Mutating an antibody Fv against ribosomal protein uL22

The target was large ribosomal subunit protein uL22 from the Patescibacteria group.

Target sequence: MSNGAKAILKNYRQSPRKVRLVADAIRGKSVSRAEILLTHMDKLAAKQVKKLLAAAVANAKQGGLEKENLLIKNIAVDKGFVFKKSMPRARGRATPIRKRTSHITLELRSSGSNNEVRSKK

Starting Fv, with heavy and light chains each numbered sequentially: VH: QVQLQQSGPEVVKPGASVKMSCKASGYTFTSYLMHWVRQKPGQGLDWIGYISPKDGTTDYDEKFKGKATLTSDTSTSTAYMELSSLRSEDTAVYYCAREEIREFQIIGFAYWGQGTLVTVSS VL: DIVMTQSPDSLAVSLGERVTMNCKSSQSLVIYYTKNNALAWYQQKPGQSPKLLIYWASTRESGVPDRFSGSGSGTDFTLTISSVQAEDVAVYYCQQDLSDITFGGGTKLEIK

The predicted pose of the binder on its target:
Amino acid sequence: MSNGAKAILKNYRQSPRKVRLVADAIRGKSVSRAEILLTHMDKLAAKQVKKLLAAAVANAKQGGLEKENLLIKNIAVDKGFVFKKSMPRARGRATPIRKRTSHITLELRSSGSNNEVRSKK
Amino acid sequence: QVQLQQSGPEVVKPGASVKMSCKASGYTFTSYLMHWVRQKPGQGLDWIGYISPKDGTTDYDEKFKGKATLTSDTSTSTAYMELSSLRSEDTAVYYCAREEIREFQIIGFAYWGQGTLVTVSS
Amino acid sequence: DIVMTQSPDSLAVSLGERVTMNCKSSQSLVIYYTKNNALAWYQQKPGQSPKLLIYWASTRESGVPDRFSGSGSGTDFTLTISSVQAEDVAVYYCQQDLSDITFGGGTKLEIK
């Protein structure tokens, strides 16, 4: 019996700062709300995170879960590989440029979990 | 300008069902979640659930599963809530509210319908 | 579920007085990277729909008078009205949207 699913993208070519804005917007939300939020974001990172979310949903379906019952348990954005790039020839510059990448880990859980808090308010 | 116009008050007997509407105007209906909130007389606000008009996906607070059914009609930009097996404790004002997103983050509900009063009496 | 608890249940004050009302959440509402708090305040006047006053704990919605301010972080939040006016008679609700949506029980403000 599966209670969640995960999807990971390593060395995505966008800085962690840019991706973290997207991550914050969807953390803890249902898959349906997250899809709408990602659709409203006019950012390359939002499009990629939407693809990663679709991959996590597919993994959850393979584990017997239904999309309608899925929540984003967590989405973490860590520093990935950093590579150097030379200045374009048309600019006449020789200064190295650092291109940062991101590792994105997206975890889903079922909203119908038996671990709900039972305490009185 | 964004407007949410709800259907008029309903008086029903215990055990009946009621279906109310929330007609949206002034924005692209399929681009925002529509939420529903209950307010019993003299009491606070209870979140019921939402519908995504884009694909019909819904989610409900646990205590409203089996009680409330959310649907929408994109051709008329209208969201619907049906309440089944009504009891006297279901007497309340029911609001629709649009989820507001600013700067890629949820901020709450900036637009509310005027509310639909449902009275359940024998 | 995140439980939202408001206090006091009701207040009665004179015009021009400063009022403070509280909202406490059972879990931290801090958004992980931005550090904003996922908390909103609403005003509901008699016979009307709720009106958004404050979002992200301290950001005033457009058109809301400067006498309304929000503060707090984590689990403890405060709505302050610096000089209460007659039109401020309402019930005030806090609401969180960190993971699900829950409202506080409300604080009723009346004028003596």

All structures and binding outcomes below came from computation, and none was measured.

Step 1. Heavy L33→I altered a CDR-H1 leucine that rested against R33 and I36 on a target helix. The mutation was predicted to improve binding, and this design became the current lead. Isoleucine kept target I36 and traded R33 for H40, while heavy S52 gained contact and a hydrogen bond with H40, and heavy F104 lost target M41. Branching closer to the backbone may have let the side chain fit better between I36 and H40, a helical turn apart.

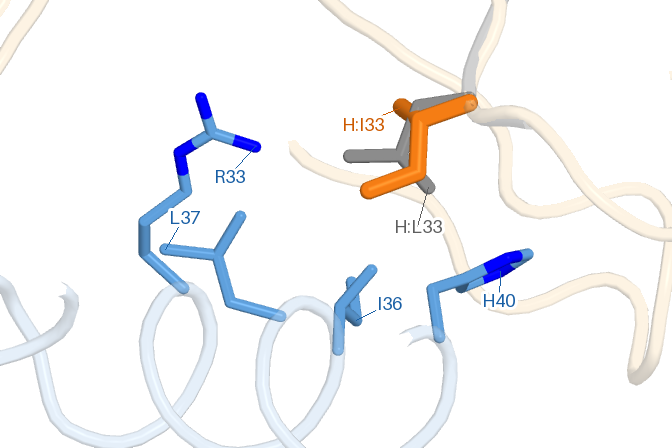
Heavy L33→I near target R33, I36, L37 and H40, with the old binder laid onto the new pose, the old side chain gray, the new one orange and target residues blue. Only one of the repeated predictions is pictured each time, with dashes for its possible hydrogen bonds; the text goes by what most predictions agree on, which may be fewer bonds.

Step 2. Heavy E99→Q removed the charge from a CDR-H3 glutamate that formed a salt bridge with target R33. Predicted affinity fell, and the mutation was dropped. Glutamine only grazed target L37, and the bridge was gone. Since the two side chains are nearly the same size, the negative charge was probably what mattered opposite the arginine.

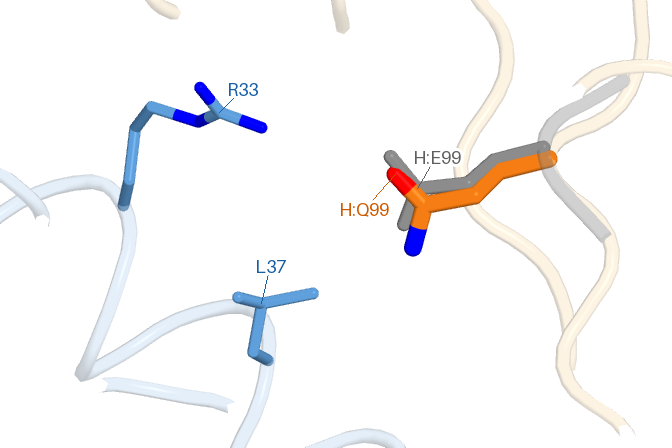
Heavy E99→Q with target R33 and L37.

Step 3. Light Y33→H replaced a CDR-L1 tyrosine that lay against target R20, D24, R27 and V77. Its backbone hydrogen-bonded to D24, and its side chain to the backbone of V77 on a target strand. By the model, the variant was far less likely to bind, so tyrosine stayed. Histidine held on to R20 and D24 and added a side-chain hydrogen bond to D24, but lost R27 and V77. The smaller ring apparently could not span the gap from helix to strand.

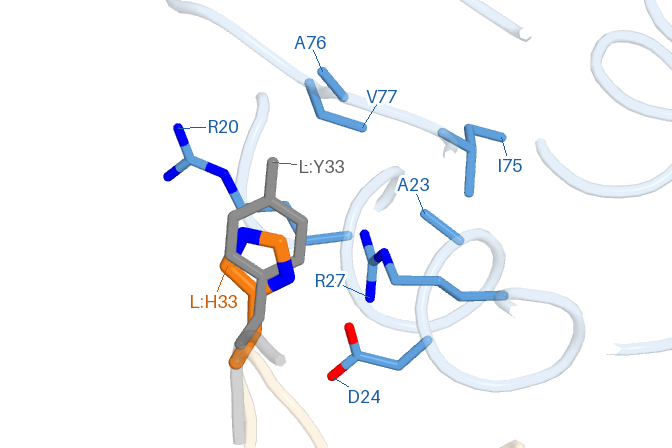
Light Y33→H among target R20, A23, D24, R27 and V77.

Step 4. Light S99→N enlarged a CDR-L3 serine that brushed target loop residues G28 and K29. The design ranked about level with the current lead and was not kept. Asparagine made similarly faint contact, now including target R27. Heavy F104 regained target M41, while heavy S52 lay less closely against target H40 and light D97 lost a backbone hydrogen bond to target K29. Neither small polar residue seemed to contribute much at this edge.

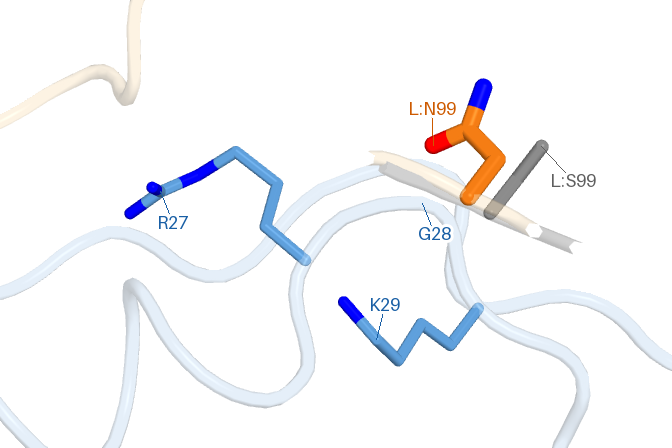
Light S99→N beside target R27, G28 and K29.

Step 5. Heavy Y32→F + light I31→M changed a CDR-H1 tyrosine that skimmed target H40 and a CDR-L1 isoleucine that leaned on target D24. The pair was expected to enhance affinity, and both mutations entered the current lead. Each new residue kept its predecessor's contact. The gains lay elsewhere, as heavy F104 reached target V22 and M41, and light Y33 reached target A23. The loops may have settled more snugly, but neither mutation could be credited separately.

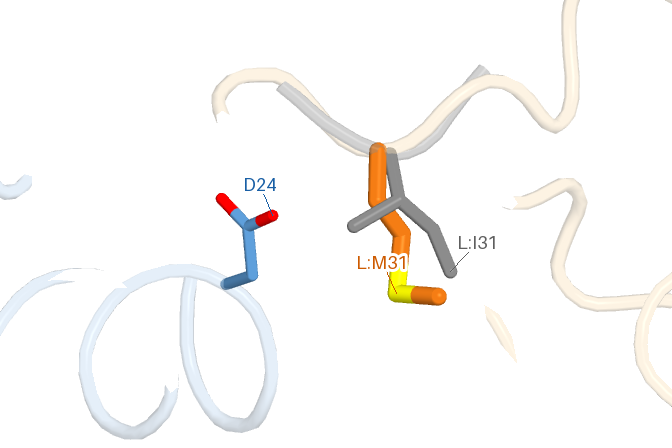
Light I31→M next to target D24.

Step 6. Heavy I33→L + light L98→Y restored the original leucine where isoleucine touched target I36 and H40, and replaced a CDR-L3 leucine whose backbone hydrogen-bonded to target K29. This design ranked far lower and was discarded. The new residues kept those same contacts, which left the drop unexplained. Step 1 suggested that the reversal carried a cost, and the bulkier tyrosine might have added to it, but that mutation was never tried alone.

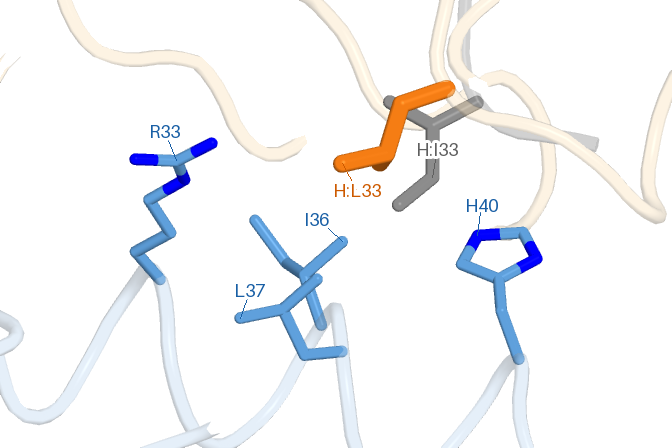
Heavy I33→L with target R33, I36, L37 and H40.

Step 7. Heavy S31→D put a charge on a CDR-H1 position whose backbone hydrogen-bonded to target H40. Predicted affinity hardly moved, and serine was retained. The hydrogen bond persisted, while heavy I101 picked up target M41 and heavy Q105 picked up target L21. A bond made through the main chain probably depended little on which side chain was attached.

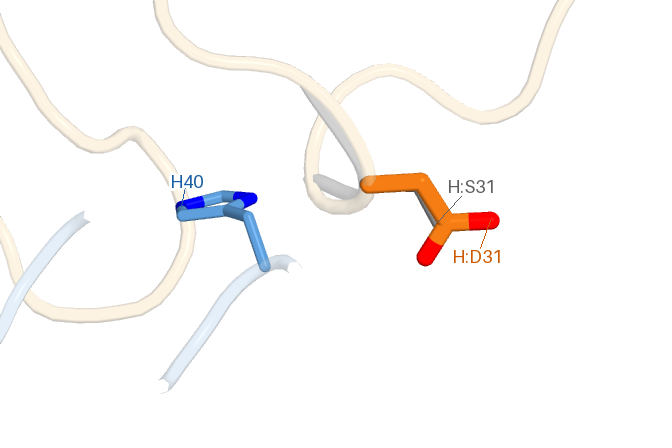
Heavy S31→D beside target H40.

Step 8. Heavy F32→L + heavy T57→V exchanged a CDR-H1 ring in faint contact with target H40 and a CDR-H2 threonine resting on target I36. Together they were predicted to impair binding, and neither was carried forward. Leucine still grazed H40 and valine still met I36, so the contacts offered no explanation. The ring or the threonine hydroxyl may have supported its own loop, but the two effects could not be separated.

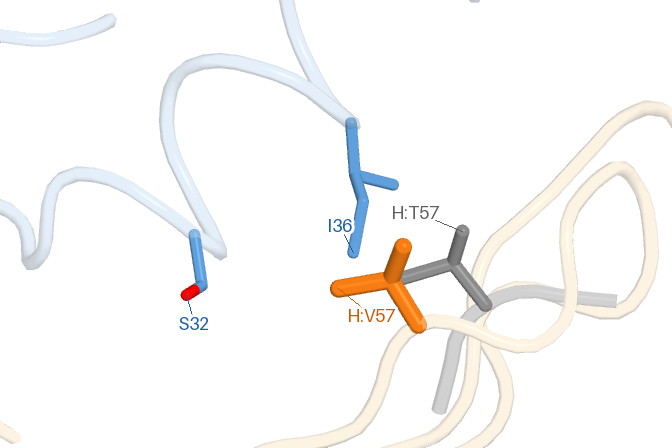
Heavy T57→V near target S32 and I36.

Step 9. Heavy F104→Y added a hydroxyl to the CDR-H3 ring nestled among target L21, V22, M41 and K43. By the model, the variant was about as likely to bind as the current lead, which stood. Tyrosine kept those neighbours and extended to target A45 and A46. Heavy Q105 also met target L21, and light Y32 gained a backbone hydrogen bond to target D24. The shared aromatic ring probably did the useful work in this largely hydrophobic patch.

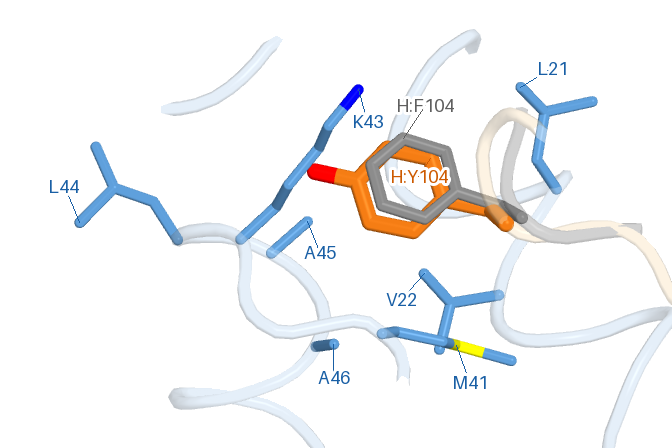
Heavy F104→Y among target L21, V22, M41, K43, A45 and A46.

Step 10. Heavy F32→Y + light M31→Y returned tyrosine to the position skimming target H40 and placed another where methionine touched target D24. The ranking was essentially unchanged, so the pair was set aside. Both contacts survived, and heavy Q105 and light Y32 made the same additions as in step 9. Phenylalanine and methionine thus did not seem uniquely suited to these positions, although opposing effects could have cancelled.

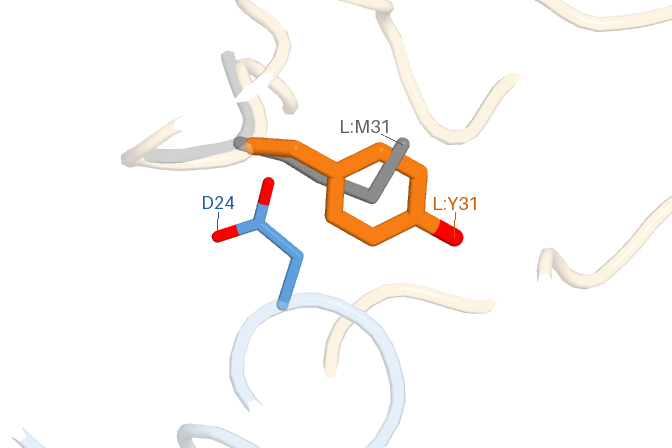
Light M31→Y next to target D24.

Step 11. Light M31→R introduced a positive charge in place of the methionine lying against target D24. No real change in affinity was expected, and methionine stayed. Arginine maintained the contact and hydrogen-bonded to the backbone of D24, but formed no salt bridge and came close to the like charge of target K29. Heavy F104 also lost target V22. These drawbacks may have offset the new bond.

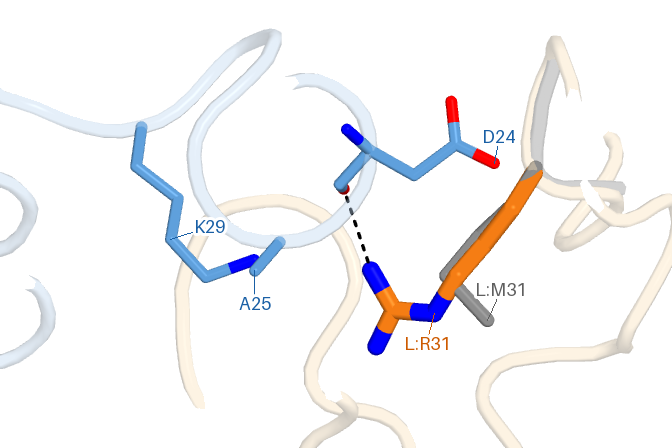
Light M31→R with target D24, A25 and K29.

Step 12. Light Y33→Q substituted a flexible amide for the tyrosine that touched target R20, A23, D24, R27 and V77, with hydrogen bonds to D24 and the V77 backbone. Predicted affinity fell sharply, and the mutation was rejected. Glutamine retained only the R20 contact and its own backbone bond to D24. Heavy Q105 gained a hydrogen bond to the backbone of target L21, and light T34 settled against D24. As with histidine, the likely cause was the loss of a broad ring whose hydroxyl could reach the strand.

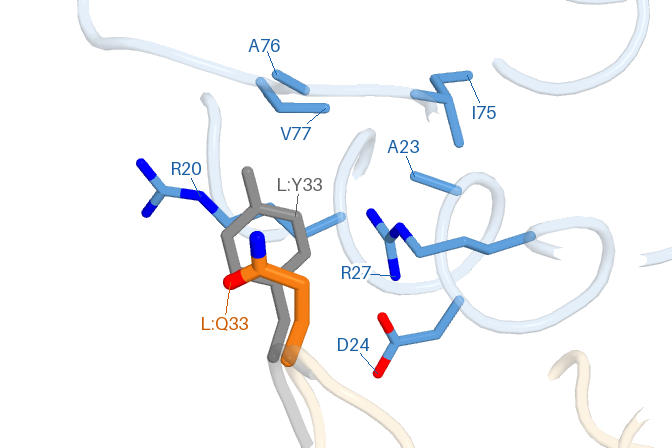
Light Y33→Q among target R20, A23, D24, R27 and V77.

Step 13. Heavy I106→V + light Y32→L shrank a CDR-H3 residue touching target L37 and a CDR-L1 residue lying along target R27. The pair was predicted to leave binding much as it was and was not adopted. Both smaller residues kept their partners. Heavy Q105 and light T34 made the same gains as in step 12, while heavy F104 lost target V22. Modest nonpolar side chains appeared sufficient here, at least in combination.

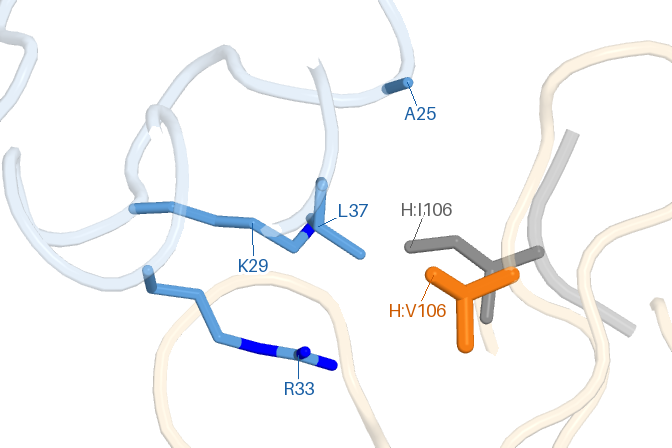
Heavy I106→V near target A25, K29, R33 and L37.

Step 14. Light T102→K changed a CDR-L3 threonine that had no lasting contact with the target. The variant ranked about the same, and the current lead remained. Lysine found no stable partner either, so the position probably lay outside the working interface.

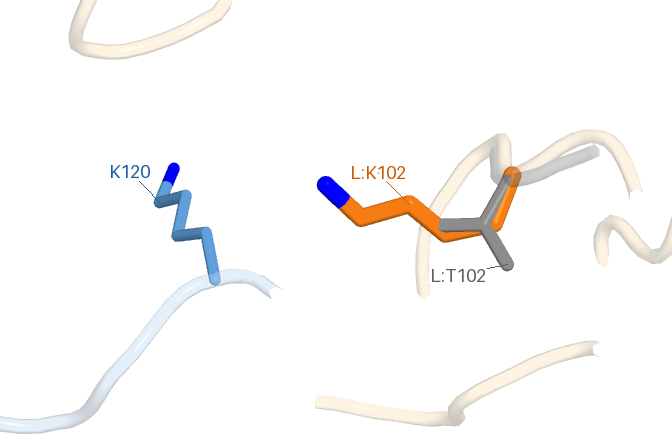
Light T102→K with target K120.

The best design overall came from step 5 and carried heavy Y32→F + heavy L33→I + light I31→M. It ranked far higher than the starting Fv, and its interface was predicted with confidence.

Final sequence: VH: QVQLQQSGPEVVKPGASVKMSCKASGYTFTSFIMHWVRQKPGQGLDWIGYISPKDGTTDYDEKFKGKATLTSDTSTSTAYMELSSLRSEDTAVYYCAREEIREFQIIGFAYWGQGTLVTVSS VL: DIVMTQSPDSLAVSLGERVTMNCKSSQSLVMYYTKNNALAWYQQKPGQSPKLLIYWASTRESGVPDRFSGSGSGTDFTLTISSVQAEDVAVYYCQQDLSDITFGGGTKLEIK

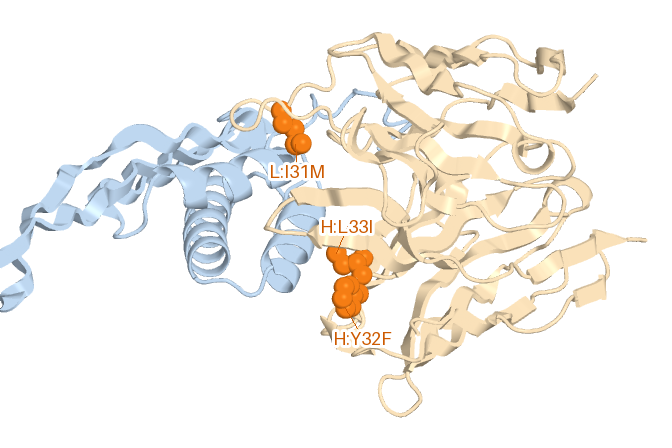
The whole final complex, with the target pale blue, the binder pale orange and side chains that differ from the start as orange spheres.

Against this target, the predictions favored tyrosine at light 33, spanning the helix at target R20 to D24 and hydrogen-bonding to the V77 backbone. On the other contacted helix, they favored a negative charge at heavy 99 opposite target R33, and isoleucine over leucine at heavy 33 against target I36 and H40. Either phenylalanine or tyrosine suited heavy 104 in the patch around target L21, V22 and M41. Heavy 31 and light 31, 99 and 102 tolerated the substitutions tried, with no predicted gain from added charge.

The predictions argued most strongly against shortening light Y33, and also against neutralizing heavy E99. They disfavored heavy I33→L + light L98→Y and heavy F32→L + heavy T57→V as pairs, even though the local contacts survived.